# Editing a minibinder against the arginine repressor

The target was the arginine repressor from an Oscillospiraceae bacterium.

Target sequence: MKSERQQKILELIREYEIETQEELIFYLNKYGFETTQATVSRDIRELKLTKVTNSVGNYKYAVQGTASGAIPAPKFNGALVDSITKVSFANNIIVLKTFPGLANAIGAGIDAIRSPEILGCIAGDDTVMVVVASDGAAEDLADKIKHMMRSA

Starting binder sequence: SPEDPRAVRRAEVALQYFLLYGGDPRELLRRQEEYLRRVSDPAERRRIRLYIRFLRRWIRKNQ

The two are predicted to dock like this:
């Protein structure tokens, strides 16, 4: 089970936006846990902590698999299209293939576009299916995505 | 290039989202390595190799 130090870490990352191991060490020391960077690094791994971005683009520690308030959706831009391996469309449906495991990120990016032409999408493990309002809009969006892939 | 700070930040975006949904980065790496064995297109092989290198570096730095 979690030690008293590890329990305090979980409290601290909920209460404060902690961006670095040094900040985490600072708060631990403040609350009476004298600790080393090696110990904190091990705790981060054991607690499955990761850095996430907040709404203004700064990082903070959070537990993997939990939502800490509203998690901003990733912007659909060149950074996300780097994990797309193929773009196809048929009629008003676009199919995006992704690196294994990354389809959910792509799907979240599609949702964040908020274009009225996009009716919705479903993401699997390596595939995103996007339903578009018209065949022309689907071709236009697919072409735009292909262009972003070449520019990346 | 893998040393370009912008390329590192770009690659990190999708990873951070994967991690937020409870994904295991070592398992993600293993799956990319398996995927690379199946890919024949040279451009896709280059992209997945770069992503694998990024993941290995990220895991080393963050674990």
């Amino acid at each position: 089970m979690k030690s008293e130090r590890q329990q305090k870490i979980l409290e601290l990352i909920r209460e404060y936006e902690i961006e670095t191991q040094e900040e985490l060490i600072f708060y631990l020391n403040k609350y009476g846990f004298e600790t080393t960077q090696a110990t904190v690094s091990r705790d981060i791994r054991e607690l499955k902590l990761t850095k996430v971005t907040n709404s203004v683009g700064n990082y903070k520690y959070a537990v993997q698999g939990t939502a800490s308030g509203a998690i901003p959706a990733p912007k659909f831009n060149g950074a996300l299209v780097d994990s797309i391996t193929k773009v196809s469309f048929a009629n008003n449906i676009i199919v995006l293939k992704t690196f294994p495991g990354l389809a959910n990120a792509i799907g979240a990016g599609i949702d964040a576009i908020r274009s009225p032409e996009i009716l919705g999408c479903i993401a699997g493990d390596d595939t995103v299916m996007v339903v578009v309002a018209s065949d022309g809009a689907a071709e236009d969006l697919a072409d735009k995505i292909k262009h972003m892939m070449r520019s990346a | 290039s893998p040393e370009d700070p912008r390329a590192v930040r770009r690659a990190e975006v999708a990873l951070q989202y994967f991690l937020l949904y409870g994904g295991d980065p070592r398992e993600l790496l293993r799956r990319q390595e398996e995927y690379l064995r199946r890919v024949s297109d040279p451009a896709e092989r280059r992209r997945i190799r770069l992503y694998i290198r990024f993941l290995r570096r990220w895991i080393r730095k963050n674990q």

Every structure and binding effect described here was computed, not measured.

## Binder tyrosines near target Phe99 and Pro100

Step 1 put leucine in place of Tyr35, on binder helix 2. Carrying it, the binder was predicted to be weaker than the running best, the starting design. The tyrosine had rested against target Pro100. Leucine could not be placed reliably, so the need for a ring here was only an inference.

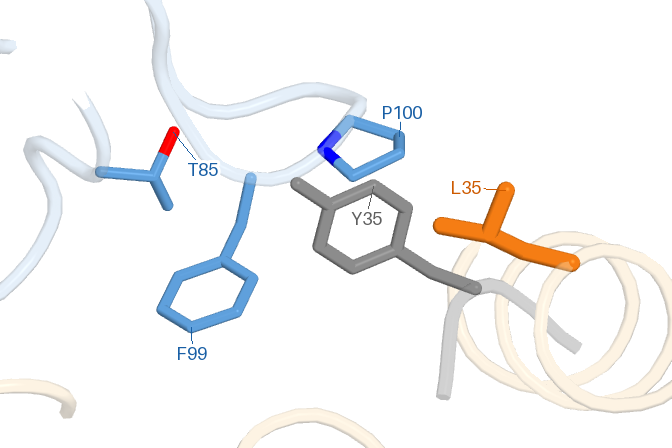
Leucine (orange) in place of binder Tyr35 (gray), with target Thr85, Phe99 and Pro100 (blue). Here and below, any dashes link polar atoms that lie close in one sampled model; the discussion ignores those that don't recur across predictions.

Step 2 put threonine in place of Tyr51, on helix 3. The computed outcome for engagement of the target was a large loss. Tyrosine had touched target Phe99 and Leu102, while the threonine variant gave no dependable structure. A short, polar side chain probably could not cover these hydrophobic residues.

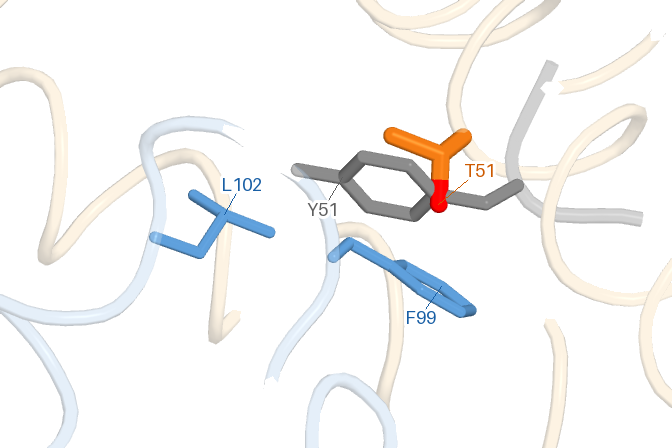
Threonine in place of binder Tyr51, with target Phe99 and Leu102.

Step 3 tried phenylalanine in place of Tyr51. This variant roughly kept its predicted affinity, and tyrosine stayed. The binder shifted and lost some helix 1 contacts, but the new ring still met target Phe99 and Leu102. Taken with step 2, this suggested that the ring mattered more than the hydroxyl.

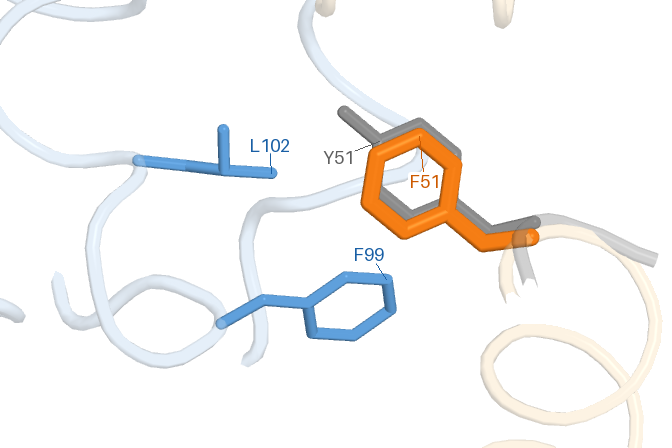
Phenylalanine in place of binder Tyr51, with target Phe99 and Leu102.

## Around target Leu102, Ala105 and the Ile71 loop

Step 4 put tryptophan in place of Tyr17, on binder helix 1. Our calculations indicated that this disfavored complex formation. Tyrosine had lain against target Pro74, Ala105 and Ala108. The larger ring may not have fitted there, although its position was too uncertain to tell.

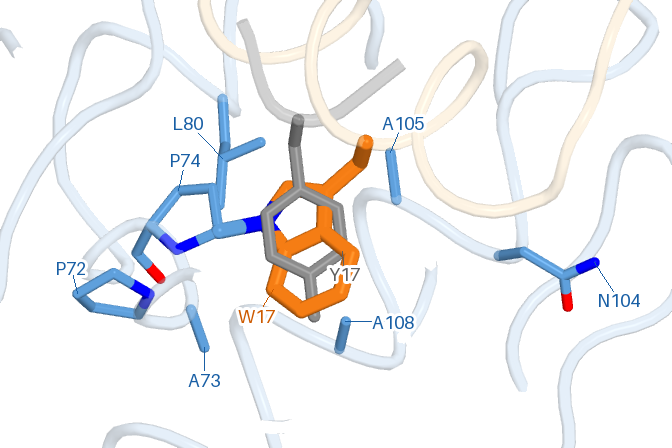
Tryptophan in place of binder Tyr17, with target residues including Pro74, Ala105 and Ala108.

Step 5 combined methionine in place of Ala14, lysine in place of Arg31 and leucine in place of Glu44. The predicted verdict on binding was a large improvement, and all three edits entered the running best.

Alanine had reached only target Leu102, whereas methionine also reached Leu80 and Ala105. Lysine preserved arginine's contact with target Pro100 and its salt bridge to Asp125. Leucine kept glutamate's contact with target Thr85 and added Phe99. Wider hydrophobic coverage plausibly outweighed the contacts lost along helix 1, but no single edit could take the credit.

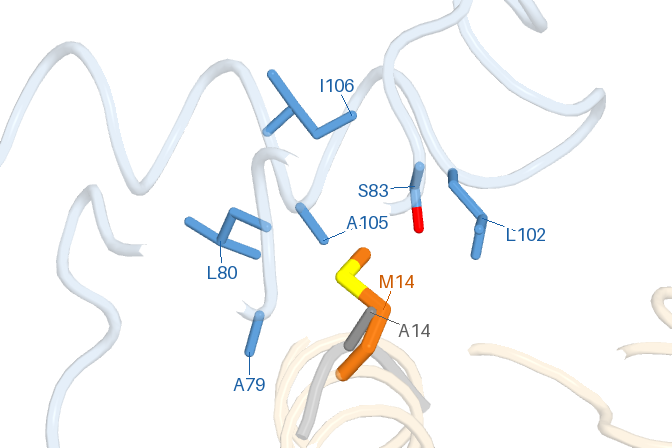
Methionine in place of binder Ala14, old binder overlaid on the new pose, with target residues including Leu80, Leu102 and Ala105.

Step 6 put phenylalanine in place of Leu28, on helix 2. With this edit, the binder was expected to be weaker than the running best. Leucine had touched target Gly101 and Leu102, and the ring kept only Leu102. Despite gains elsewhere, binder Phe18 and Tyr51 both lost that same target leucine, suggesting that the added bulk disturbed shared packing.

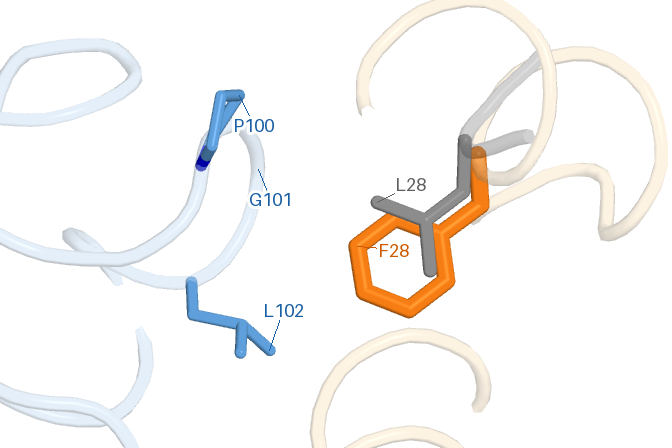
Phenylalanine in place of binder Leu28, overlaid, with target Pro100, Gly101 and Leu102.

Step 7 put isoleucine in place of Leu20, on binder helix 1. The modelled outcome for engagement was essentially no change, and leucine stayed. Both isomers met target Ile71, a hydrophobic contact that seemed indifferent to where the side chain branched.

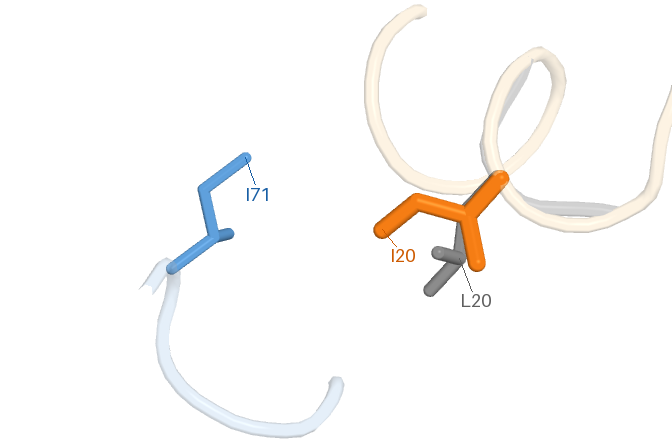
Isoleucine in place of binder Leu20, overlaid, with target Ile71.

## Target Phe99, Pro100 and Asp82

Step 8 put lysine in place of Ile48, on binder helix 3. This variant lost much of its predicted affinity. Both side chains touched target Phe99, so contacts alone did not explain the drop. Holding a charge beside a hydrophobic ring, partly away from water, may have been costly.

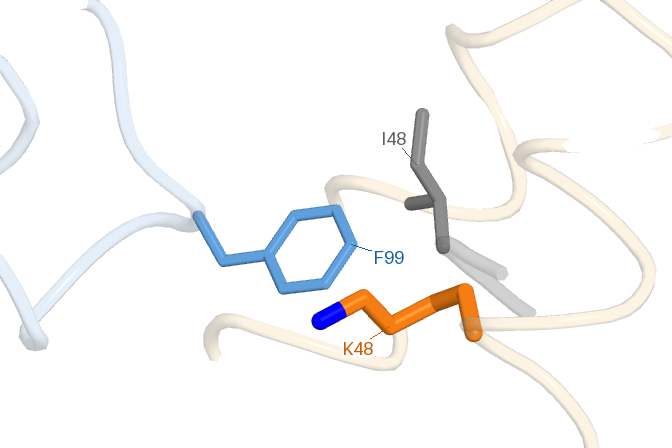
Lysine in place of binder Ile48, with target Phe99.

Step 9 tried tyrosine in place of Ile48. Our calculations indicated that this was about neutral toward complex formation, so isoleucine stayed. Tyrosine met target Phe99 and added Pro100, while binder Tyr35 lost its contact with Phe99. The site apparently tolerated a large uncharged residue, with gains and losses balancing.

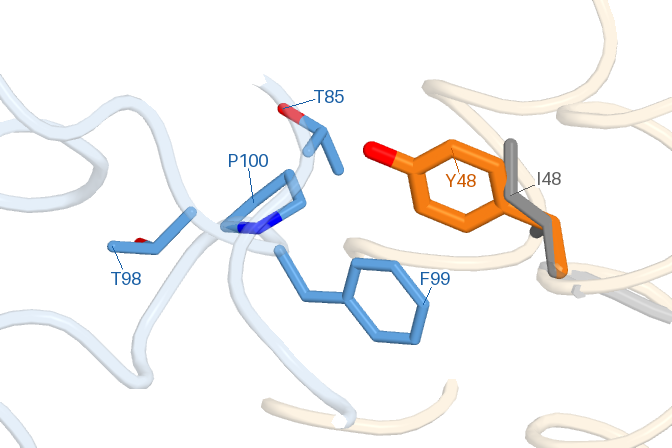
Tyrosine in place of binder Ile48, overlaid, with target Thr85, Thr98, Phe99 and Pro100.

Step 10 put glutamine in place of Arg10, on binder helix 1. The computed verdict was that binding worsened. Arginine had lain against target Gly78 and Ala79 and formed a salt bridge with Asp82. Glutamine touched target Pro74, Lys75 and Ala79 and hydrogen-bonded to the Lys75 backbone. These neutral interactions apparently did not make up for the lost charge pair.

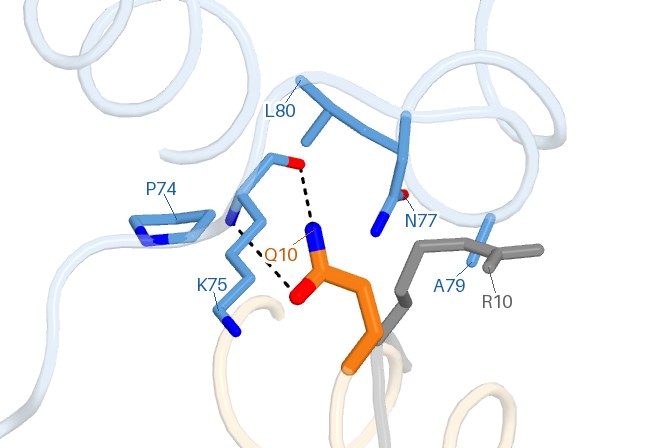
Glutamine in place of binder Arg10, overlaid, with target residues including Pro74, Lys75 and Ala79.

Step 11 put alanine in place of Ile48. Carrying it, the binder was predicted to be stronger, and it became the running best. Alanine still touched target Phe99. Binder Met14, Lys31 and Arg47 gained packing against target Ser83, Asp125 and Asp82, respectively, although Arg47 lost a hydrogen bond to the backbone of target Ile84. A small, uncharged residue may have let the surrounding surfaces settle together.

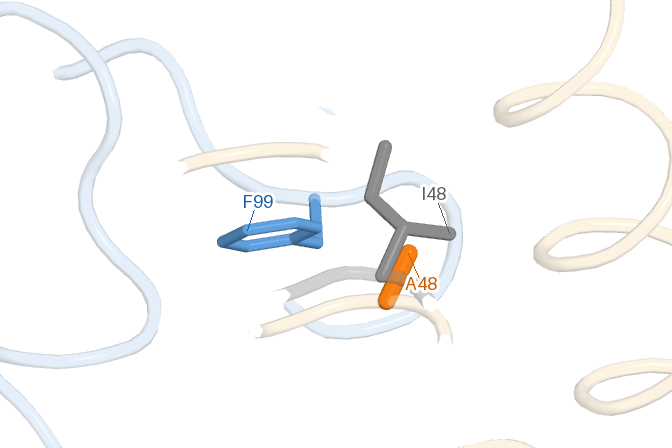
Alanine in place of binder Ile48, overlaid, with target Phe99.

Step 12 put asparagine in place of Gln32, on binder helix 2. The predicted outcome for engagement was a large loss. Both amides hydrogen-bonded to the backbone of target Pro100. Among other changes, binder Met14 traded target Ala79 and Ser83 for Ile106. Making the same bond with a shorter side chain may have pulled the interface out of its better fit.

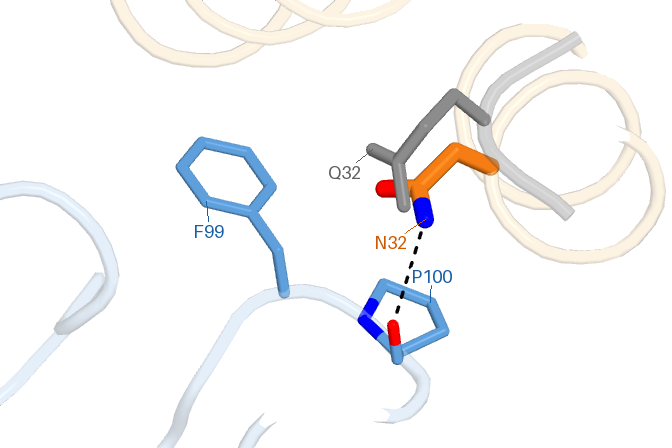
Asparagine in place of binder Gln32, with target Phe99 and Pro100.

## Binder helix 1 and the periphery

Step 13 put phenylalanine in place of Met14. This variant suffered a steep fall in predicted affinity. The ring retained methionine's contacts with target Ala79, Leu80, Ser83 and Leu102, and added Ala105. Other contacts appeared too, but binder Arg10, Val13 and Tyr17 lost packing against target Asp82, Ala79 and Leu80, respectively. The rigid ring probably displaced its neighbors where flexible methionine had accommodated them.

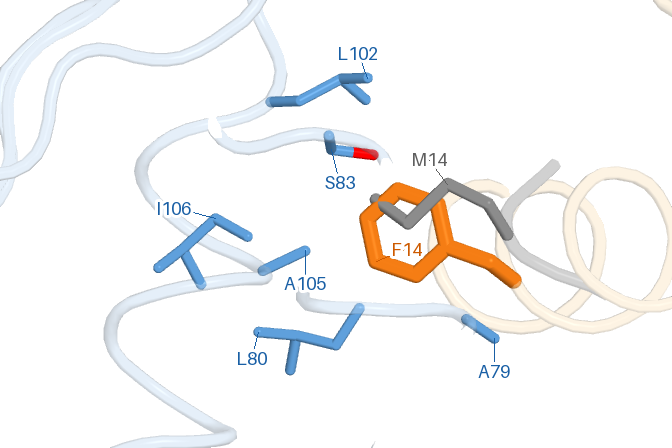
Phenylalanine in place of binder Met14, with target residues including Ala79, Leu80, Ser83 and Leu102.

Step 14 put lysine in place of Arg6, early in binder helix 1. Our calculations indicated little effect on complex formation, and arginine stayed. Neither residue made a lasting contact with the target, and the positive charge was conserved.

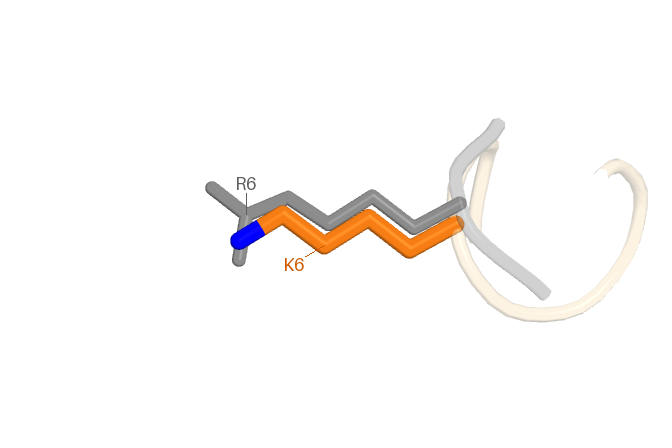
Lysine in place of binder Arg6, overlaid, with no target residue near enough to draw.

Step 15 put alanine in place of Phe18, also on helix 1. The modelled verdict was that binding improved, making this the running best. The ring had rested on target Leu102, whereas alanine only grazed Leu102 and Ala105. A few contacts elsewhere disappeared, but the backbone of binder Tyr21 gained a hydrogen bond to target Asn104. Removing bulk may have allowed that closer approach.

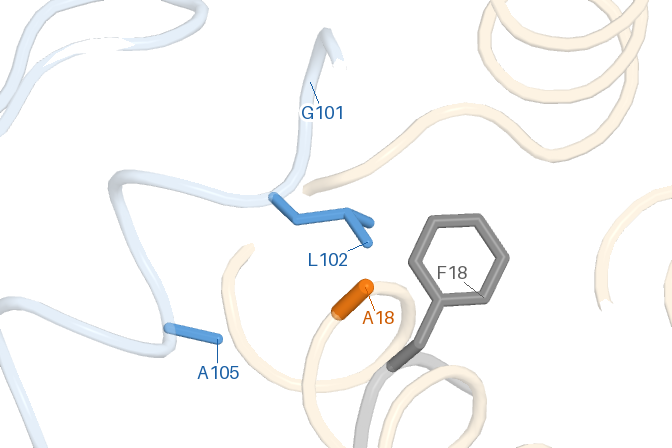
Alanine in place of binder Phe18, with target Gly101, Leu102 and Ala105.

Step 16 put lysine in place of Gln63, in the binder's terminal loop. With it, the binder was predicted to be little different from the running best, and glutamine stayed. The binder's placement shifted, but neither residue engaged the target consistently.

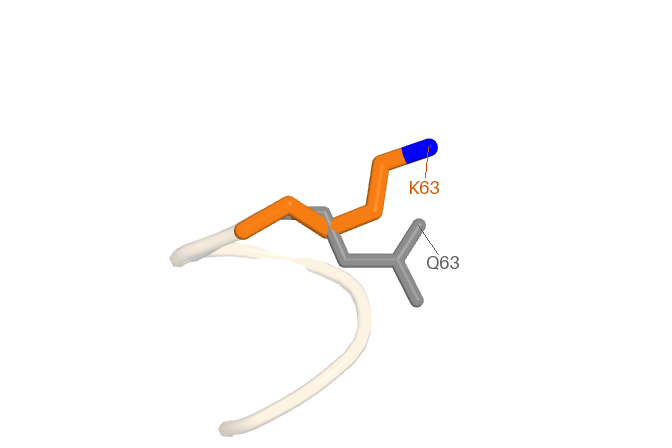
Lysine in place of binder Gln63, overlaid, with no target residue near enough to draw.

## The whole interface

The overall best design came from step 15 and was predicted to bind far better than the start. It carried methionine in place of Ala14, alanine in place of Phe18, lysine in place of Arg31, leucine in place of Glu44 and alanine in place of Ile48.

Final binder sequence: SPEDPRAVRRAEVMLQYALLYGGDPRELLRKQEEYLRRVSDPALRRRARLYIRFLRRWIRKNQ

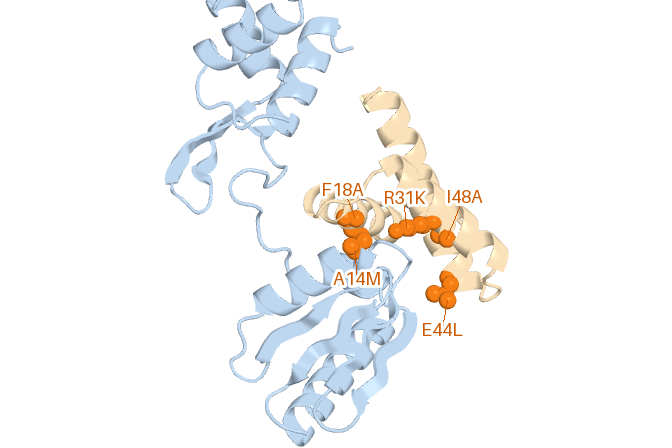
The final complex, with the target pale blue, the binder pale orange and side chains that differ from the start as orange spheres.

The predictions favored well-fitted hydrophobic cover over target Leu80, Phe99, Pro100 and Leu102. On the binder, that meant flexible methionine at 14, tyrosines at 17 and 35, and an aromatic ring at 51. Binder Leu44 added cover, though it was never tested alone, and the unedited Val13, Tyr21 and Arg47 extended the interface. The favored polar anchors were arginine at 10 for target Asp82, a positive residue at 31 for target Asp125, and glutamine's full reach at 32 for the backbone of target Pro100.

At binder positions 18 and 48, the predictions preferred alanine to the larger residues tried. They disfavored extra bulk at 14, 17 and 28, smaller nonaromatic residues at 35 and 51, a shorter amide at 32, lysine at 48 and loss of the charge at 10.